Changing a minibinder against a DUF86 domain-containing protein from Chloroflexota

Target sequence: MSPRNWQLRIKDMILCCENIQNFTSSSNFDEFLNDPKTIRAVAFELSTLGEAVRALPEDIKNRHSEIPWEKIQGIRNVLIHEYFRLDEEIIWKTVQQDIPNLKSLLEYIDLDK

Starting binder: SRQQRRFKRAIRRAARRIFGDEDMDELLDEIEDLADDFFEDGLDSDDFIDRLAAIIRRFRRERRGDGEAVNLLIRIYLEVLDLFAEVMRERRRQ

Here is the predicted structure of the unmutated complex.
């Protein structure tokens, strides 16, 4: 694991959220269902988010307890362990319901401290 | 502990909402045993999440081909994660 500081991991997580939003901003659910390339890209970004949470120091999670770290970390387990089949409705709901709030909370973190 | 009892009760309430009258006692017993490992035996949060996923994956495999049942299992997994995140939030605020 790179000895990169936690600030870079937070920036990487914000980028994941931005990518997810960019991938899905012009779509409704039916269009999303018919776009397997986008579904796989969103699933990759969600998995990357979960990996970043697992790598964050507990001290940082303790200082920013309003962020639902364990939910974010655990989402990849429904994506990664179903190799042949993704649950597109759950992915879409996560994107719509959880990603905007997560991005805002991450952006509020003071990276200079 | 009180937080442990609240967590387990919330899981059962979520299960009634998700599964209705369907008998999921075996699943819920395993999730509650996992909660006991976390609260009583020092299981860390990473291991809790990984083991919860393993339990759910096992029950999903048994119901392969029943998409509705599989979707309900994913729903309870996410609900338990939400509840567990609140447990961790409370610990972090103390």
């Amino acid at each position: 694991m790179s000895p990169r500081n936690w600030q870079l991991r937070i920036k990487d997580m914000i980028l994941c959220c931005e990518n997810i939003q960019n991938f899905t901003s012009s779509s409704n659910f039916d269009e999303f269902l018919n776009d397997p390339k986008t579904i796989r890209a969103v699933a990759f970004e969600l998995s990357t988010l979960g990996e970043a949470v697992r790598a964050l120091p507990e001290d940082i999670k303790n200082r920013h307890s309003e962020i639902p770290w364990e939910k974010i970390q655990g989402i990849r387990n429904v994506l990664i362990h179903e190799y042949f089949r993704l649950d597109e409705e759950i992915i879409w709901k996560t994107v719509q319901q959880d990603i905007p709030n997560l991005k805002s909370l991450l952006e509020y973190i003071d990276l200079d401290k | 502990s009180r937080q442990q009892r609240r967590f387990k009760r919330a899981i059962r309430r979520a299960a009634r909402r998700i599964f209705g009258d369907e008998d999921m006692d075996e699943l819920l017993d395993e999730i509650e045993d996992l909660a006991d490992d976390f609260f009583e035996d020092g299981l860390d949060s990473d291991d809790f999440i990984d083991r919860l996923a393993a339990i759910i994956r096992r029950f999903r495999r048994e119901r392969r081909g029943d998409g509705e049942a599989v979707n309900l299992l994913i729903r309870i997994y996410l609900e338990v994660l939400d509840l567990f995140a609140e447990v961790m939030r409370e610990r972090r605020r103390q």

All structures and effects on binding described here come from computed models of the complex, not from measurements.

The first mutant is R63F+R89Q. Binder Arg63 has no lasting contact with the target, and Arg89 only grazes target Ser65 and Glu66. The pair is predicted to be very harmful, leaving no reliable binding arrangement. Such sparse contacts do not explain the loss, and the starting binder remains the parent, the design on which the next mutant is built.

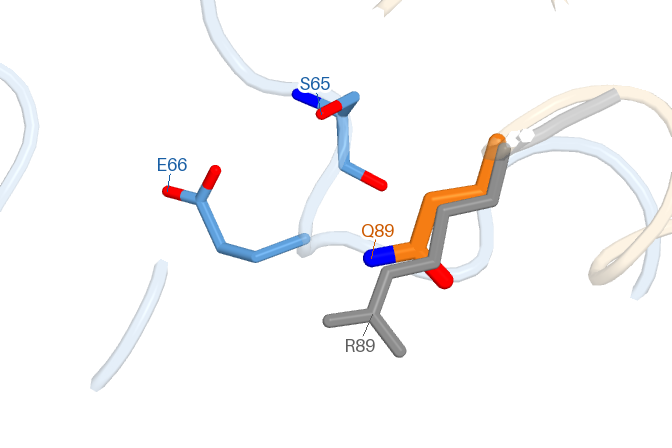
R89Q near target Ser65 and Glu66, with the old side chain gray, the new one orange and target residues blue. Here and below, any dashes link polar atoms that lie close in one sampled model; the text counts only contacts that most of the models share.

I74H replaces an isoleucine in the binder's fourth helix that rests against target Val78, Asp87 and Ile90. It comes out behind in the prediction and is dropped. The binder's placement becomes uncertain, perhaps because a polar ring suits this largely nonpolar patch poorly.

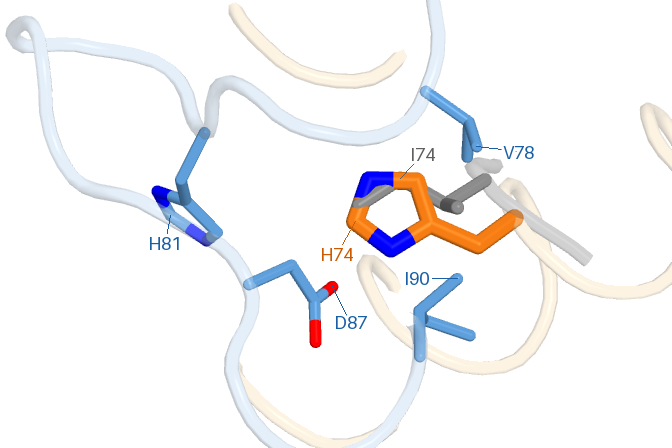
I74H with target Val78, His81, Asp87 and Ile90.

I74L puts leucine against the same patch. This mutant is a better predicted binder and becomes the parent. Leu74 still meets target Val78 and Ile90. Leucine matches isoleucine in size and greasiness but branches farther from the backbone, which may fit the surface or the helix better.

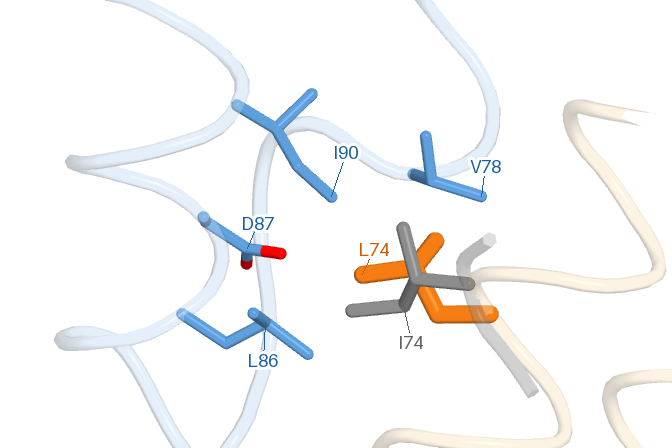
I74L with target Val78, Leu86, Asp87 and Ile90.

In I56T+R89Q, binder Ile56 has no regular target partner, while Arg89 lies against target Ser65. The pair is expected to help greatly, and both changes are kept. Thr56 also stays out of contact, but Gln89 hydrogen-bonds to the backbone of target Ser65 and Glu66 and touches Pro68. Binder Leu81 also gains contact with target Glu70 and Lys71. An amide is well suited to bonding with a loop's backbone, though neither change is tested alone. The result casts suspicion on Phe63 in the first mutant, although the parent differed.

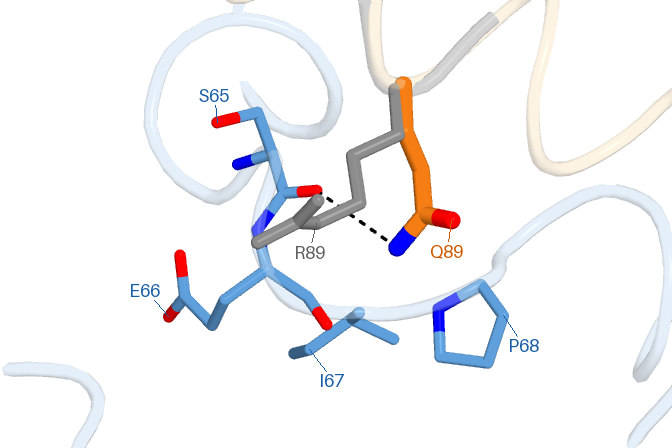
R89Q with target Ser65, Glu66, Ile67 and Pro68.

R92M alters a binder arginine that forms salt bridges with target Glu58 and Glu70, hydrogen-bonds to Asn62, and lies along Lys61 and Ser65. It is predicted to be very harmful and is discarded. Met92 holds no lasting contact, and the binder shifts, its third helix losing contacts with target Arg54, Gln73 and Asn77. Methionine is long but uncharged, so the arginine's polar tip probably anchors the whole arrangement.

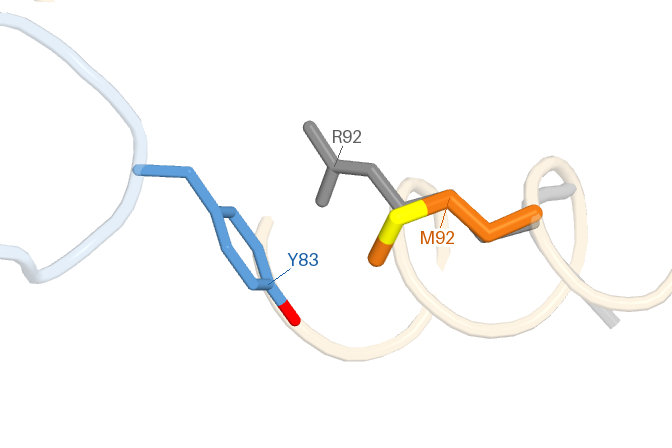
R92M with target Tyr83.

Next is I49L+R63H+L73I. Binder Ile49 sits against target Glu70 and Gln73, while Arg63 and Leu73 have no consistent target contacts. The mutant is a poorer predicted binder, so the parent stands. Leu49 keeps the same partners, but binder Tyr77 loses its hydrogen bond and packing with target Asn77, and binder Leu81 leaves target Glu70. Binder Arg92 also nears the like-charged target Lys61. These shifts may contribute, but cannot be traced to one change.

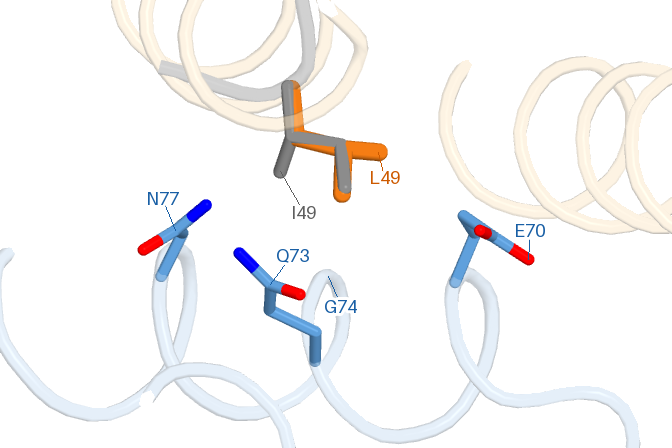
I49L with target Glu70, Gln73, Gly74 and Asn77.

A85V enlarges a binder alanine that just brushes target Pro68, Glu70 and Lys71. It is predicted to be harmless, with no clear gain, and is not adopted. Val85 fits more snugly against those residues, but binder Gln89 loses its hydrogen bond to the target's Glu66 backbone. The two effects may cancel.

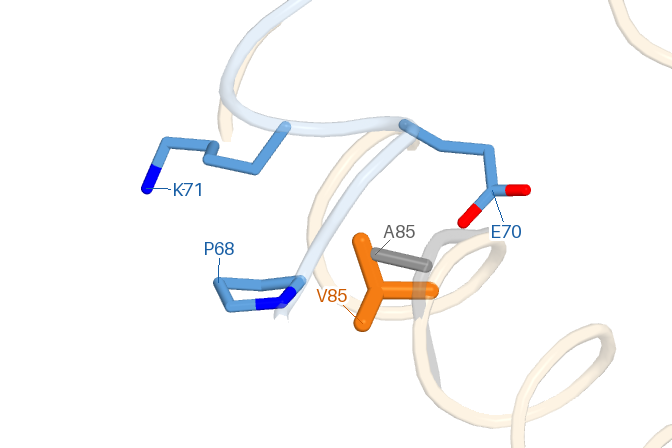
A85V with target Pro68, Glu70 and Lys71.

R57I changes a third-helix arginine that leans on target His81. It is expected to hurt badly and is left out. Ile57 touches target Tyr83 instead, and binder Leu81 loses contact with target Glu70 and Lys71. A short, branched side chain may be a poor substitute for arginine's reach and polar tip.

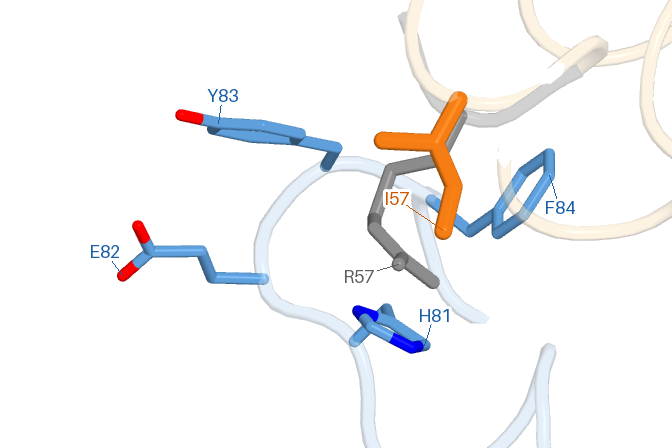
R57I with target His81, Glu82, Tyr83 and Phe84.

L74A trims the binder leucine that rests on target Val78. The mutant comes out far behind in the prediction, and leucine stays. No dependable placement is found. Together with the histidine result, this suggests that the position needs both bulk and nonpolar character.

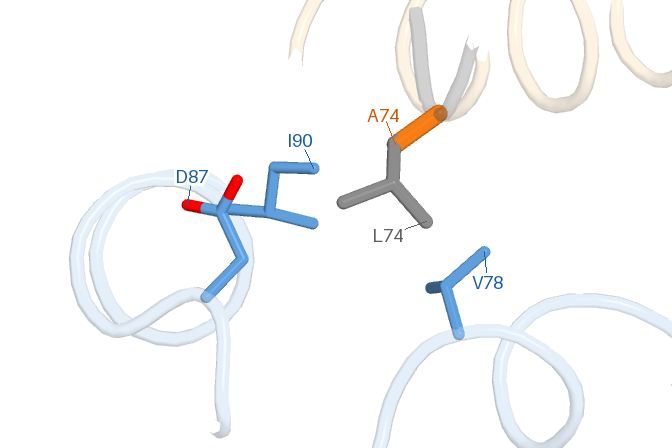
L74A with target Val78, Asp87 and Ile90.

R92K offers lysine in place of the binder arginine that bridges target Glu58 and Glu70 and bonds to Asn62. It is a much poorer predicted binder and is set aside. Lys92 keeps the Glu70 salt bridge and touches Asn62 and Ser65, but loses the Glu58 bridge and the hydrogen bond. Charge alone seems insufficient: arginine's broad guanidinium group can engage several partners at once more readily than lysine's amine.

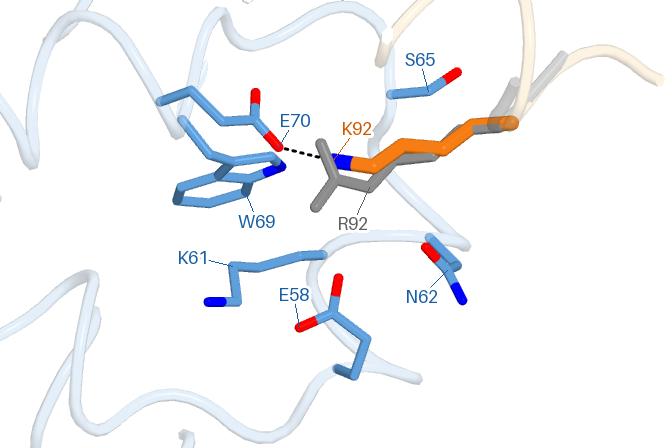
R92K with target Glu58, Lys61, Asn62, Ser65, Trp69 and Glu70.

R57I+N71S changes the binder arginine beside target His81 and an asparagine that lightly touches target Asp87. The pair is predicted to be very harmful and is not kept. Ser71 remains marginal, and binder Tyr77 loses its hold on target Asn77. Ile57 does touch His81 this time, so mere contact there seems not to replace arginine. R57I alone was already costly, which leaves the effect of N71S unclear.

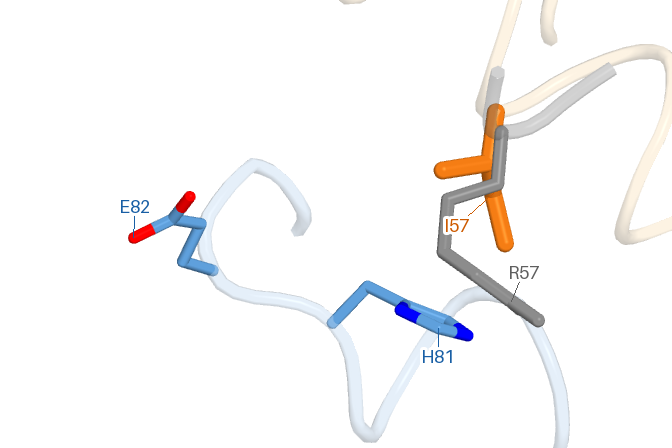
R57I with target His81 and Glu82.

I49L+A85V+R91I combines changes at binder Ile49, which contacts target Glu70 and Gln73, at Ala85, which skims target Pro68, Glu70 and Lys71, and at Arg91, which has no regular partner. It comes out ahead in the prediction and becomes the parent. Leu49 keeps its neighbors, Val85 sits more firmly on its own, and Ile91 makes no lasting contact. Binder Asp50 gains a hydrogen bond to target Asn77, and binder Arg60 a salt bridge to target Glu82. These may outweigh the contacts that binder Tyr77 and Leu81 lose with target Asn77 and Glu70. No single change can take the credit, since A85V alone was neutral and the others are never isolated.

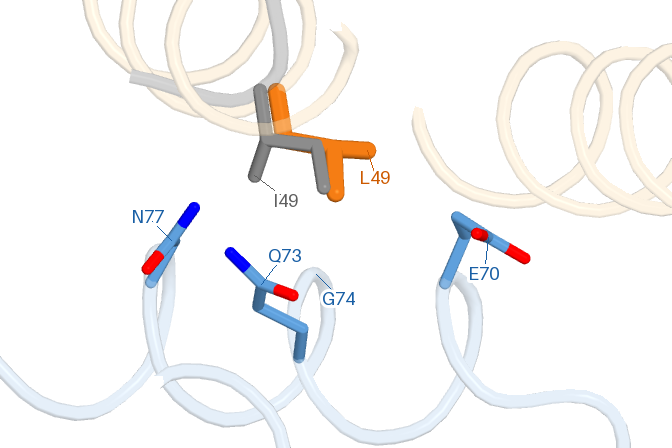
I49L with target Glu70, Gln73, Gly74 and Asn77.

In L49N+Y77K, binder Leu49 starts out against target Glu70 and Gln73. Binder Tyr77 covers target Gly74 and Val78 and hydrogen-bonds to the Gly74 backbone. The pair is expected to hurt severely and is dropped. The complex has no trustworthy arrangement. Glycine leaves a flat spot that a ring can cover, and lysine probably covers it poorly, though the polar Asn49 may also be responsible.

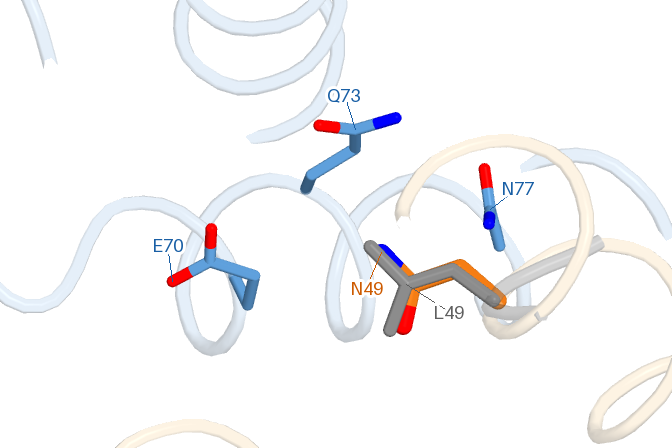
L49N with target Glu70, Gln73 and Asn77.

L81I+F84Y+R92K alters binder Leu81, which lies on target Lys71 and Gly74, Phe84, which lies on target Glu70, and Arg92, with its bridges to target Glu58 and Glu70. The mutant falls far behind in the prediction, and the parent is unchanged. Its position on the target is unresolved. R92K was very costly alone and could account for this, so little is learned about the other two.

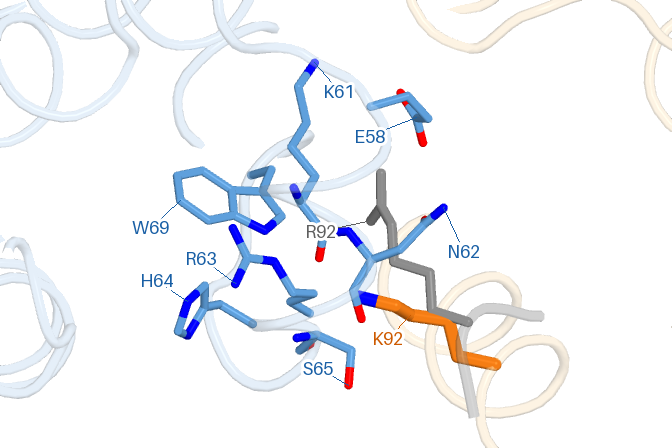
R92K with target Glu58, Lys61, Asn62, Ser65 and neighboring residues.

A53F+R57Q+D82Q changes binder Ala53, which touches target Asn77, Arg57, now hydrogen-bonded to target His81, and Asp82, which forms a salt bridge with target Lys71. It is a far poorer predicted binder and goes no further. The binder docks differently: Phe53 meets target Phe44, Ser47, Glu51, Arg76 and Ile80, while Gln57 bonds to target Thr48 and Gln82 to target Arg40. The large ring may not fit where alanine did, and two charges are gone as well. New contacts need not signal improvement.

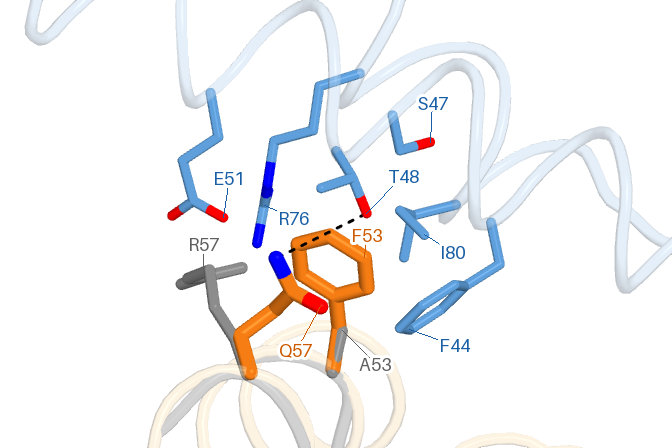
A53F and R57Q with target Phe44, Ser47, Thr48, Glu51, Arg76 and Ile80.

D46F+Y77K+L78F involves binder Asp46, which touches target Arg54 and bonds to Gln73, Tyr77, which lies over target Gly74 and Val78, and Leu78, which meets target Ile90. The combination is predicted to be very harmful and is discarded. No convincing complex emerges. The recurrence of Y77K makes the lost ring a suspect, but either phenylalanine could also crowd the interface.

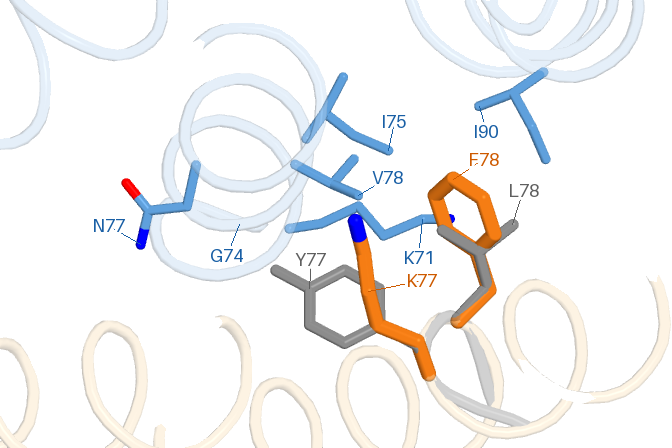
Y77K and L78F with target Lys71, Gly74, Ile75, Asn77, Val78 and Ile90.

L74M+L81I+D82L changes binder Leu74, here against target Val78, Asp87 and Ile90, Leu81, against target Lys71 and Gly74, and Asp82, paired with target Lys71. It is expected to hurt greatly, so none is kept. The docking is again uncertain. Leucine cannot form the salt bridge, and the other changes reshape nonpolar contacts, but their shares cannot be separated.

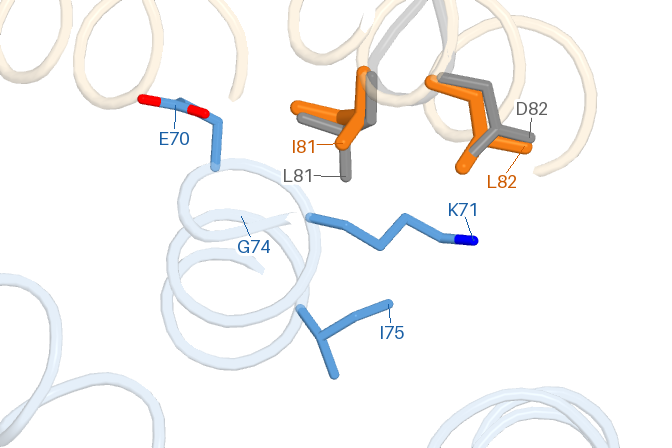
L81I and D82L with target Glu70, Lys71, Gly74 and Ile75.

L74V+Y77R+L81A replaces binder Leu74, Tyr77 and Leu81, which together cover the target from Lys71 and Gly74 to Val78 and Ile90. The mutant comes out far behind in the prediction and is dropped. It has no well-defined placement, plausibly because shrinking both leucines and swapping the ring for a charged chain strips away much of the nonpolar center.

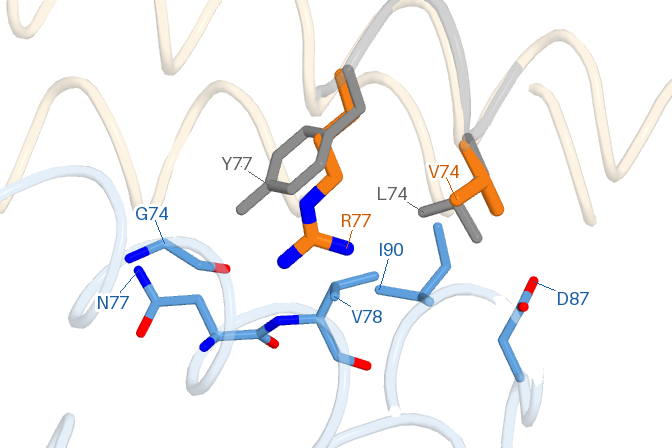
Y77R and L74V with target Gly74, Asn77, Val78, Asp87 and Ile90.

The best design is the parent produced by I49L+A85V+R91I, carrying I49L+I56T+I74L+A85V+Q at position 89 (from R89Q) and R91I. It is a far better predicted binder than the start, with a confidently modelled interface.

Final binder: SRQQRRFKRAIRRAARRIFGDEDMDELLDEIEDLADDFFEDGLDSDDFLDRLAAITRRFRRERRGDGEAVNLLLRIYLEVLDLFVEVMQEIRRQ

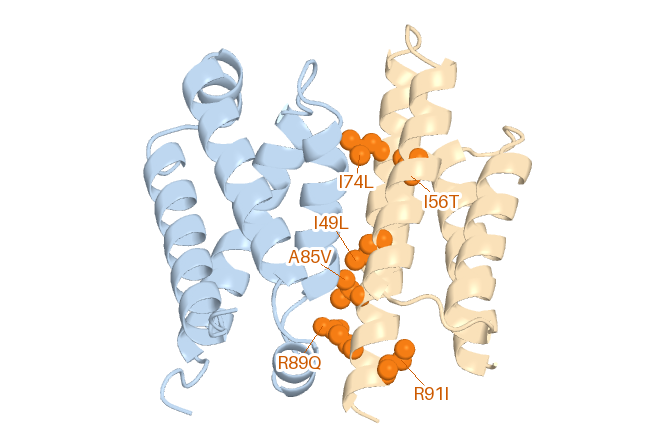
The final complex, with the target pale blue, the binder pale orange and side chains that differ from the start as orange spheres.

For this target, the predictions favor a nonpolar center with polar anchors around it. The clearest preferences are binder Leu74 against target Val78 and Ile90, Arg92 between target Glu58 and Glu70, and Arg57 beside target His81. They argue against histidine or alanine at 74, methionine or even lysine at 92, and isoleucine at 57.

With evidence only from combined changes, they also favor keeping binder Tyr77 and Leu81 over target Gly74, a small residue at 53, Asp46 by target Arg54 and Gln73, and Asp82 paired with target Lys71. Binder Gln89 appears to suit the backbone of the target loop at Ser65, while position 49 accepts isoleucine or leucine and position 85 alanine or valine. The salt bridges from binder Asp50 to target Arg54 and from binder Arg60 to target Glu82 complete the modelled rim but are untested. Putting a charged residue at 77, or altering several central contacts at once, is best avoided according to these predictions.